The starting design is a 119-residue nanobody set against desulfoferrodoxin from Erysipelotrichia, possibly a single domain of that protein. The structures and binding effects described here, however plausible, are computed and have not been measured.

Target sequence: MRFYKCDICGNFVAMVEDSGVNPFCCGQKMTEVVANTQEEVATEKHIPVIEVKDNKAIITVGDVLHPMIKVHWIEWILLVTTEGNKRKVLSPNDAPVAEFALLPNEKVLSAYAYCNLHGLWKRDNN

Starting nanobody, numbered sequentially rather than by an antibody scheme: QVQLAETGGGLVQPGGARTLSCAASESDFEDYLMGWYRQAPGKPRELVAEIDSEGDSAYGDSLKGRFTISRDNAANTVNLQMNNLAPEDTALYYCNAIRKRGSKAYDYWGQGTQVTVSS

The two are predicted to dock like this:
Amino acid sequence: MRFYKCDICGNFVAMVEDSGVNPFCCGQKMTEVVANTQEEVATEKHIPVIEVKDNKAIITVGDVLHPMIKVHWIEWILLVTTEGNKRKVLSPNDAPVAEFALLPNEKVLSAYAYCNLHGLWKRDNN
Amino acid sequence: QVQLAETGGGLVQPGGARTLSCAASESDFEDYLMGWYRQAPGKPRELVAEIDSEGDSAYGDSLKGRFTISRDNAANTVNLQMNNLAPEDTALYYCNAIRKRGSKAYDYWGQGTQVTVSS
């Protein structure tokens, strides 16, 4: 799944159907937001941890819990499965955790987390 | 671009205390989320504590209560009080400043100050 951000207005988009053509916003091409690109920050608090049990996927950000304060928090968690994708929006008062119900035979493929300061992070479920 | 200078590192005995200080070179200090990170040999860099301009703070796992972050916006400084130090706290400690400009955030780092806890 590919994501883009407008450097001018801050619009953030995910490509539902991806033709390979860059979207435009504010008169210019949007910038692709690539996961796992800021190695100098603590990766252990950013890369999602995937736990699957009892027909649920539990996504925790990360091995060490990420801060959830007004100026620095996980804005949302997105789960990609064999059935599509699911997204939970978080607020600074929330834990950096999301639970998603799974259908029978639905398999988790990856999880994304978005930090308002440090961008997009992902884990693939191999 | 902000410049950050850490002081206060050194050798300390187990159970001891130490205060780290970070001086920032820019007059717009209140625009920054300030923080301390640490990196022990062979480990990834980890968050110790961070504090915004209003004093709202966050700590790494199990560090709250032993470690306290504070800032003085008039003096352009951020401090880390570390109590009850143990060998696992041995690391290079970095001052960090984060500023948003438009839709992008920028991290700035000091050179680090070494804290070594040994008997």
């Amino acid at each position: 799944m590919r994501f883009y951000k407008c450097d001018i207005c801050g619009n953030f988009v995910a490509m539902v159907e991806d033709s390979g053509v860059n979207p435009f916003c504010c008169g210019q091409k949007m910038t692709e937001v690539v996961a796992n690109t800021q190695e100098e920050v603590a990766t252990e608090k950013h890369i999602p941890v995937i736990e699957v049990k009892d027909n649920k996927a539990i996504i925790t950000v990360g091995d060490v819990l990420h801060p959830m304060i007004k100026v620095h928090w996980i804005e949302w968690i997105l789960l990609v499965t064999t059935e599509g994708n699911k997204r939970k929006v978080l607020s600074p008062n929330d834990a950096p955790v999301a639970e998603f119900a799974l259908l029978p035979n639905e398999k988790v493929l990856s999880a994304y987390a978005y930090c308002n300061l440090h961008g997009l992070w992902k884990r693939d479920n191999n | 671009q902000v410049q950050l200078a850490e002081t206060g590192g050194g050798l300390v005995q187990p159970g001891g205390a130490r205060t780290l200080s970070c001086a920032a070179s820019e007059s717009d200090f209140e625009d920054y989320l300030m923080g301390w990170y640490r990196q022990a040999p062979g480990k990834p860099r980890e968050l110790v504590a961070e504090i915004d301009s209003e004093g709202d703070s966050a700590y790494g796992d199990s560090l709250k209560g032993r470690f306290t972050i504070s800032r003085d916006n008039a003096a352009n400084t951020v401090n880390l009080q570390m109590n009850n130090l143990a060998p696992e706290d041995t690391a290079l400690y970095y001052c960090n400043a984060i500023r948003k400009r438009g839709s992008k955030a920028y991290d700035y780092w000091g050179q680090g100050t070494q804290v070594t806890v040994s008997s």

The nanobody's CDR1 and CDR2 lie against a target loop bearing Pro67, Ile69, Lys70, Val71 and His72. CDR3 reaches target Leu117, His118 and Lys5, while framework residues meet Ala42, Glu44, Lys45, Val64 and Pro67. Each candidate is compared with the parent sequence, the best design up to that point. Substitutions are always in the nanobody, and the residues they contact are the target's.

## Positions 50 and 54

In CDR2, Glu50 packs against Pro67, Ile69 and His72 and hydrogen-bonds to His72, while Glu54 forms a salt bridge with Lys70. Should p.Glu50Asn/p.Glu54Ile be considered a gain-of-binding variant?

No, predicted binding falls sharply, and no reliable complex emerges. Asparagine may be too short to reach His72, and isoleucine cannot form a salt bridge.

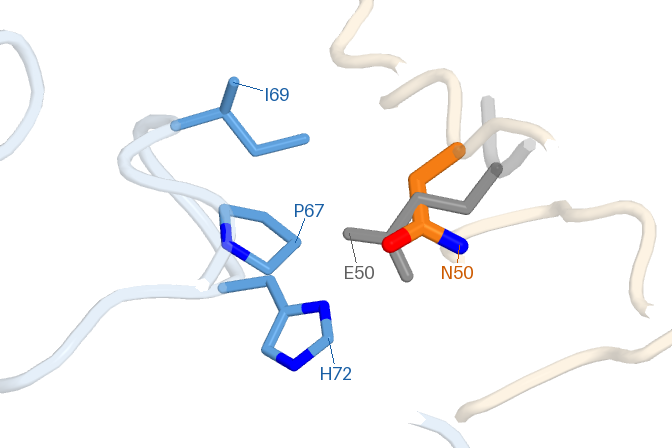
p.Glu50Asn beside target Pro67, Ile69 and His72, with the old side chain gray, the new one orange and target residues blue. Only one of the repeated predictions is pictured each time, with dashes for its possible hydrogen bonds; only those that persist from model to model count as bonds in the text.

## Positions 54 and 105

Glu54 pairs with Lys70, and Ala105 in CDR3 rests on Leu117. Would dropping p.Glu54Trp/p.Ala105Phe from the panel mean missing a better binder?

No, drop it; modelled binding declines steeply, and the pose is uncertain. A lost charge pair or crowding at Leu117 could be responsible.

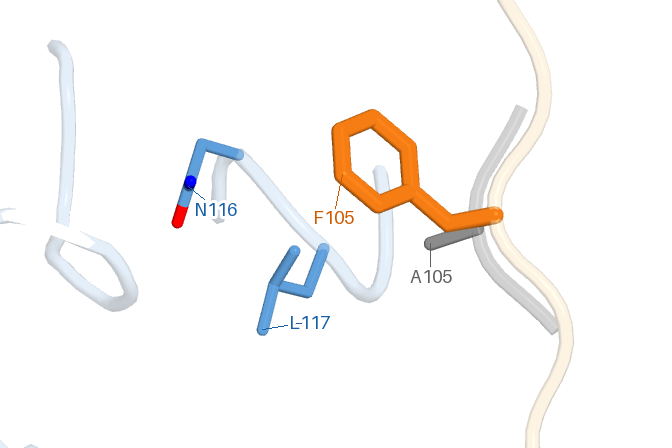
p.Ala105Phe, overlaid on the parent pose, with target Asn116 and Leu117.

## Positions 56 and 103

Asp56 in CDR2 touches Ile69, and the backbone of Ser103 in CDR3 hydrogen-bonds to Lys5. Is p.Asp56Glu/p.Ser103Ala predicted to be the better binder here?

Yes, it is predicted better and becomes the parent sequence. Glu56 keeps Ile69 and adds a hydrogen bond to the Lys70 backbone, probably through its longer reach. Ala103 retains the backbone bond and also packs against Asp7. Either substitution could supply the gain.

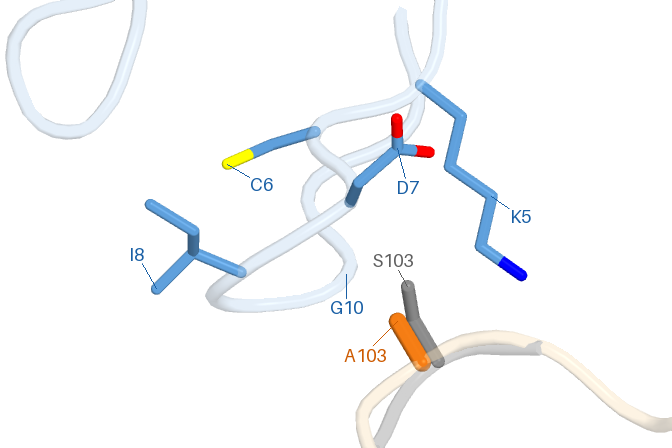
p.Ser103Ala with target Lys5, Asp7 and their neighbors.

## Positions 54 and 103

Glu54 bridges to Lys70, while Ala103 bonds to Lys5 and touches Asp7. Does p.Glu54Asp/p.Ala103Val count as a gain-of-binding variant?

Yes, it gains predicted binding, and both substitutions are carried forward. Asp54 preserves the salt bridge. Val103 keeps the backbone bond and packs against Lys5, Asp7 and Gly10. Its branched side chain may fill this surface better, though the two changes are not separated.

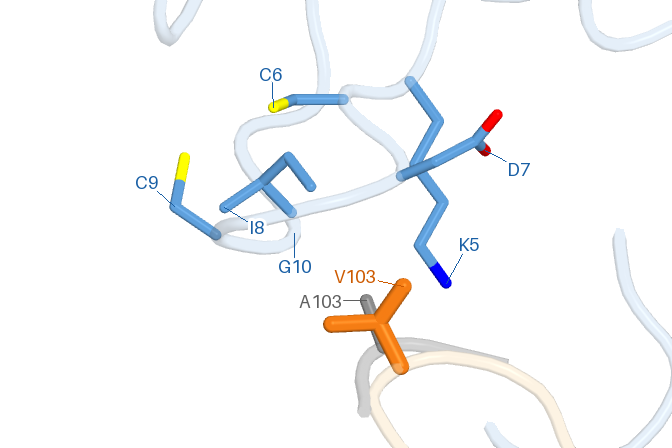
p.Ala103Val with target Lys5 through Gly10.

## Positions 98 and 107

In CDR3, Ile98 packs against Leu117 and Asp107 hydrogen-bonds to His118. Would leaving out p.Ile98Gln/p.Asp107Lys cost us a better binder?

No, its expected binding is far weaker, with no dependable pose. Glutamine makes a nonpolar contact polar, and lysine replaces a hydrogen-bond acceptor with a positive charge. Either might disrupt this patch.

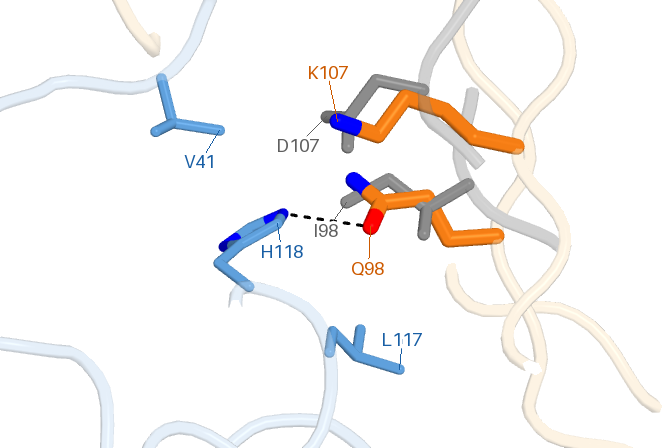
p.Ile98Gln/p.Asp107Lys with target Val41, Leu117 and His118.

## Positions 33 and 52

Leu33 in CDR1 sits against Val71 and His72. Asp52 in CDR2 touches Val71 and, in the current parent sequence, forms a salt bridge with Lys70. Is p.Leu33Phe/p.Asp52Phe predicted to bind better?

No, it is predicted far worse. Phe33 adds contacts with Ile69 and Leu117, while Phe52 keeps Val71 but loses the salt bridge. Elsewhere, nanobody Glu56 and Ala58 gain packing, while Tyr37 loses Lys45 and Glu50 loses Ile69. Added nonpolar contact apparently fails to offset the lost charge pair and altered fit.

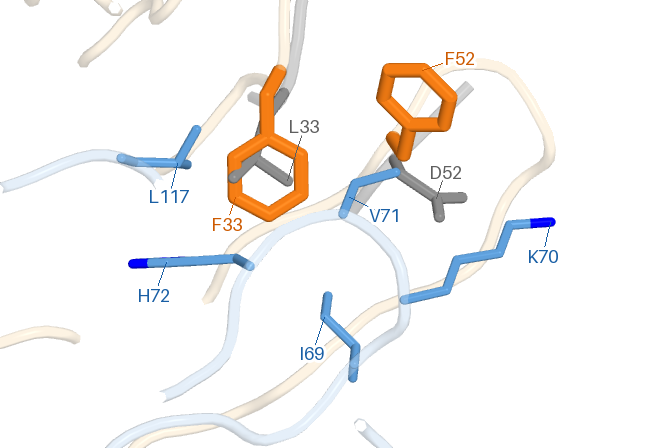
p.Leu33Phe/p.Asp52Phe with target Ile69 through His72 and Leu117.

## Positions 58 and 107

Ala58 in CDR2 rests on Pro67, and Asp107 bonds to His118. Should p.Ala58Leu/p.Asp107Ile be classed as a gain-of-binding variant?

No, it loses heavily in computed binding and cannot be placed reliably. Isoleucine's side chain cannot hydrogen-bond to His118, a plausible cause, although leucine may also fit poorly at Pro67.

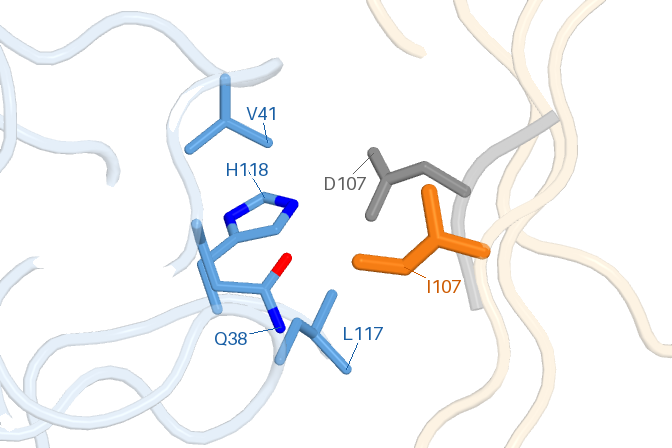
p.Asp107Ile with target Gln38, Val41, Leu117 and His118.

## Positions 33 and 105

Leu33 contacts Val71 and His72, and Ala105 contacts Leu117. If we drop p.Leu33Met/p.Ala105His, do we miss a better binder?

No, predicted binding is much poorer and the binding mode is unresolved. Flexible methionine may fit less snugly than leucine, or histidine may be too bulky beside Leu117.

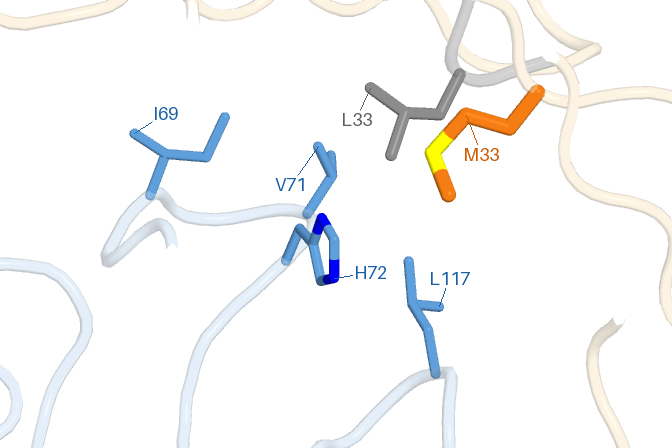
p.Leu33Met with target Ile69, Val71, His72 and Leu117.

## Positions 33 and 100

Leu33 packs against Val71 and His72, while Lys100 in CDR3 lies along Leu117. Is p.Leu33Ile/p.Lys100Arg the better binder in the prediction?

No, it is predicted worse. Ile33 touches Val71 and Leu117 but loses His72. Arg100 trades Leu117 for a hydrogen bond to the Asn116 backbone and brings its positive charge near Lys5. Lost packing and repulsion could both contribute.

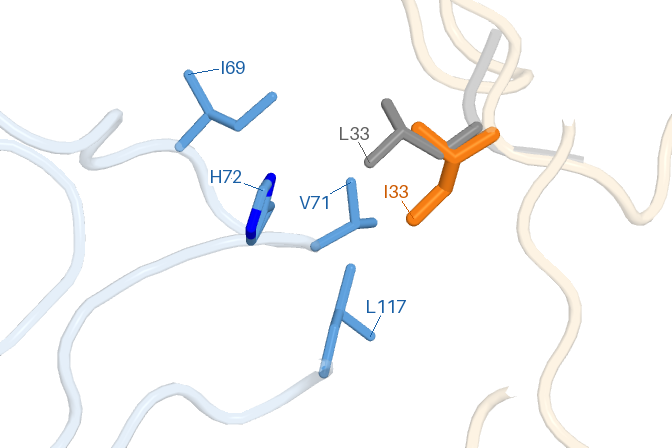
p.Leu33Ile with target Ile69, Val71, His72 and Leu117.

## Positions 33 and 107

Leu33 meets Val71 and His72, and Asp107 bonds to His118. Should p.Leu33Trp/p.Asp107Tyr be considered a gain-of-binding variant?

No, modelled binding drops sharply, without a trustworthy pose. Tryptophan may overfill leucine's space, and tyrosine is unlikely to reproduce the short, charged aspartate's bond.

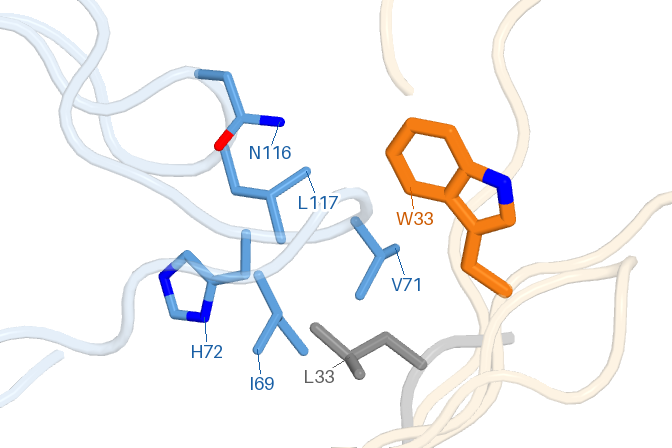
p.Leu33Trp with target Ile69, Val71, His72, Asn116 and Leu117.

## Positions 58 and 103

Ala58 touches Pro67. Val103 bonds to Lys5 through its backbone and packs against Lys5, Asp7 and Gly10. Would omitting p.Ala58Tyr/p.Val103Arg mean missing a better binder?

No, predicted binding declines. Tyr58 hydrogen-bonds to the Leu65 backbone and packs against His66 and Pro67. Arg103 bonds to the backbones of Ile8 and Cys9 and packs against both and Gly10, but gives up Lys5 and Asp7. Nanobody Asp61 also loses Val64. The new bonds seem not to repay those losses.

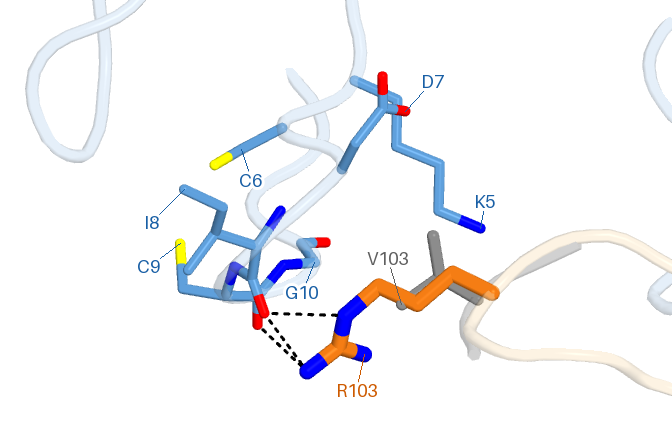
p.Val103Arg with target Lys5 through Gly10.

## Positions 33 and 50

Leu33 and Glu50 both touch His72, with Glu50 supplying a hydrogen bond. Is p.Leu33Tyr/p.Glu50His predicted to be the better binder?

No, it is predicted much worse, and its placement is uncertain. Two rings may crowd His72, and the carboxylate that bonded to it is gone.

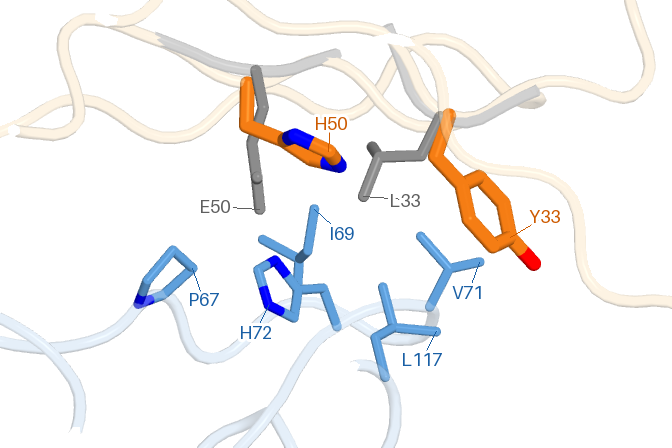
p.Leu33Tyr/p.Glu50His, overlaid on the parent pose, with target Pro67, Ile69, Val71, His72 and Leu117.

## Positions 50 and 56

Glu50 contacts Pro67, Ile69 and His72. Glu56 packs against Ile69 and holds Lys70 by both a backbone hydrogen bond and a salt bridge. Is p.Glu50Phe/p.Glu56Asp a gain-of-binding variant?

No, the computed loss of binding is large. Phe50 retains only packing against His72, and the shorter Asp56 merely grazes Ile69 and Lys70. The framework contacts rearrange too: nanobody Tyr37 trades Ala42 and Lys45 for Glu44, Arg45 gains Ala42, and Leu47 loses Lys45. Weakening two holds on one loop probably lets the nanobody shift.

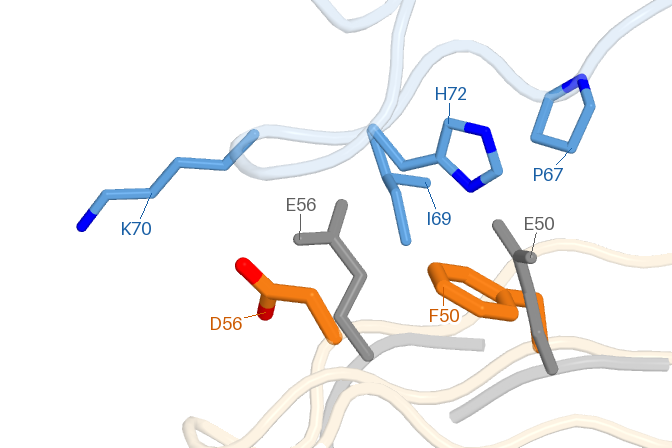
p.Glu50Phe/p.Glu56Asp with target Pro67, Ile69, Lys70 and His72.

## Positions 57 and 98

Ser57 in CDR2 only brushes Ile69, while Ile98 packs against Leu117. Would dropping p.Ser57Leu/p.Ile98His lose us a better binder?

No, expected binding falls a long way, and no convincing complex forms. As with glutamine earlier, a more polar residue at 98 may suit Leu117 poorly, though Leu57 could share responsibility.

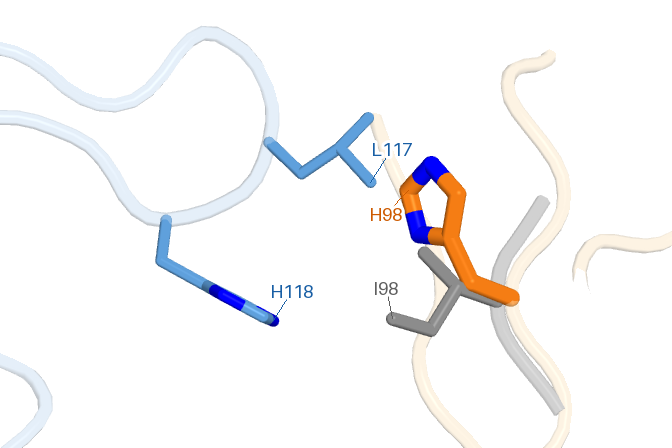
p.Ile98His, overlaid on the parent pose, with target Leu117 and His118.

## Positions 50 and 107

Glu50 hydrogen-bonds to His72, and Asp107 to His118. Is p.Glu50Leu/p.Asp107Phe predicted to be the better binder here?

No, it is predicted far worse, with no well-defined pose. Neither new side chain can hydrogen-bond, so both histidines presumably lose their polar partners.

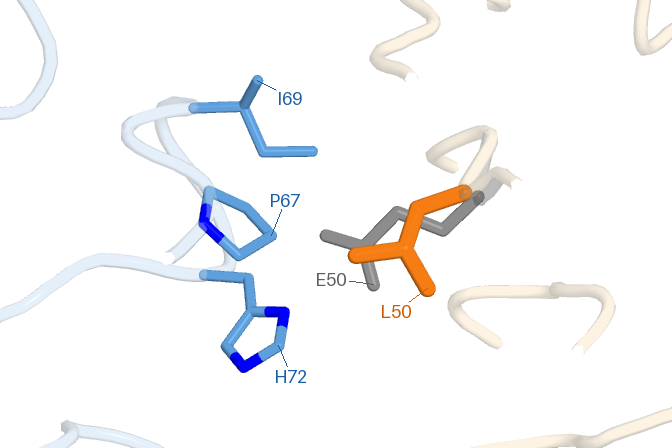
p.Glu50Leu, overlaid on the parent pose, with target Pro67, Ile69 and His72.

## Positions 33 and 54

Leu33 packs against Val71 and His72, and Asp54 pairs with Lys70. Should p.Leu33Met/p.Asp54Glu be considered a gain-of-binding variant?

No, predicted binding is far weaker. Met33 keeps both contacts and adds Leu117, and Glu54 keeps the salt bridge. Nanobody Lys100 loses Leu117 and Tyr37 loses Lys45, but these modest changes do not readily explain so large a drop.

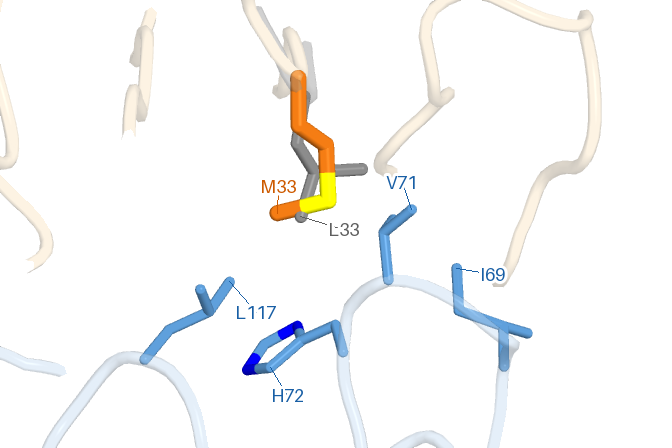
p.Leu33Met with target Ile69, Val71, His72 and Leu117.

## Positions 54 and 105, with serine

Asp54 bridges to Lys70, and Ala105 rests on Leu117. Would setting aside p.Asp54Glu/p.Ala105Ser mean missing a better binder?

No, it is predicted to bind about the same, so the parent sequence stays. Glu54 holds the salt bridge, and Ser105 packs against Leu117 while hydrogen-bonding to its backbone. Both seem tolerated, which casts suspicion on Met33 in the previous candidate.

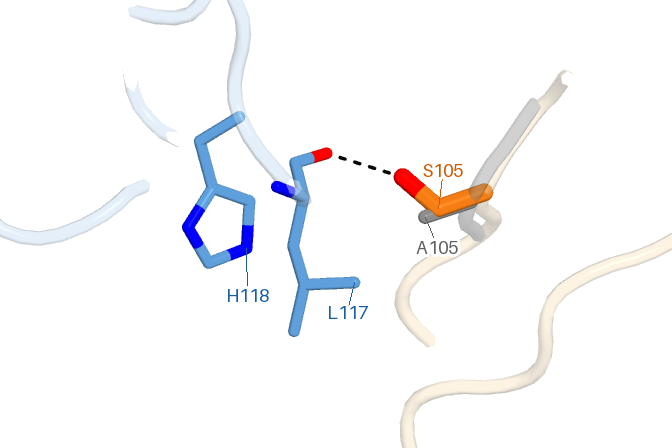
p.Ala105Ser with target Leu117 and His118.

## Positions 54 and 105, with glutamate

Again, Asp54 pairs with Lys70 and Ala105 touches Leu117. Is p.Asp54Glu/p.Ala105Glu predicted to be the better binder?

No, it is predicted far worse. Glu105 leaves Leu117 for a salt bridge with Lys5, and Glu54 hardly reaches Lys70. Nanobody Tyr37 loses Ala42 and Lys45, Val103 loses its Lys5 packing, Lys100 approaches the like-charged Lys5, and Arg45 gains a backbone bond to Ala42. Only position 105 differs from the previous candidate, so glutamate there accounts for the difference, perhaps by pulling the nanobody out of alignment.

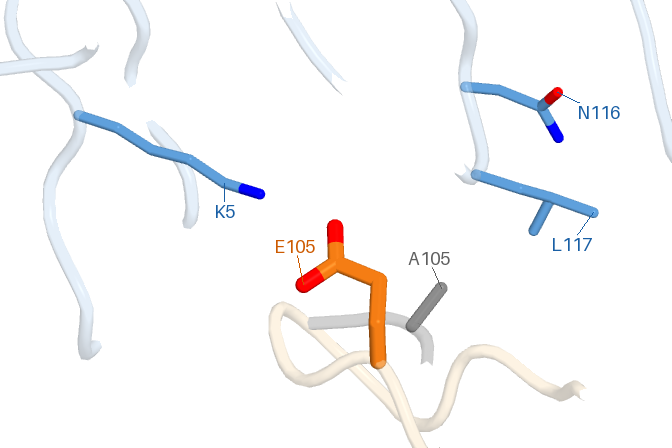
p.Ala105Glu with target Lys5, Asn116 and Leu117.

## What the predictions favor

The best design overall carries p.Glu54Asp/p.Asp56Glu/p.Ser103Val relative to the start. It is predicted to bind far better, with a confidently modelled interface.

Final sequence: QVQLAETGGGLVQPGGARTLSCAASESDFEDYLMGWYRQAPGKPRELVAEIDSDGESAYGDSLKGRFTISRDNAANTVNLQMNNLAPEDTALYYCNAIRKRGVKAYDYWGQGTQVTVSS

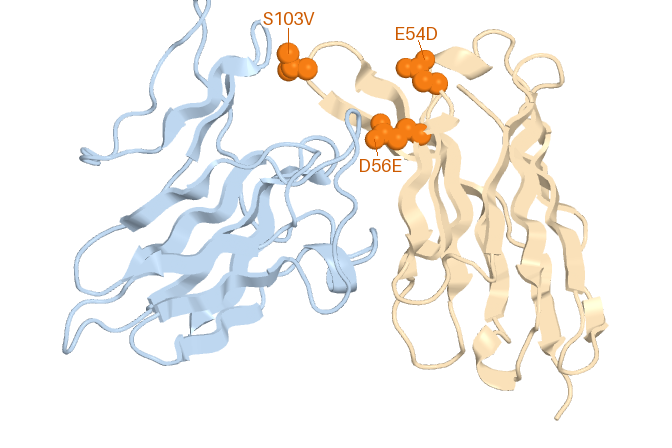
The final complex, with the target pale blue, the nanobody pale orange and side chains that differ from the start as orange spheres.

Because substitutions come in pairs, most single-position preferences are inferences. The predictions favor acidic side chains around target Lys70: nanobody Asp52, aspartate or glutamate at 54, and the longer glutamate at 56. They also favor keeping Glu50 and Asp107 as hydrogen-bond partners for target His72 and His118.

The preferred packing uses modest side chains: nanobody Leu33 against Val71 and His72, Ala58 against Pro67, and Val103 against Lys5, Asp7 and Gly10. Target Leu117 is best served by Ile98, Lys100 and a small alanine or serine at 105. Framework Tyr37, Leu47 and Asp61 complete the interface, though they are never varied.

The predictions argue against aromatic bulk at these positions, removing the acidic partners, replacing Leu33 even conservatively, and adding hydrogen bonds or salt bridges at the expense of existing packing.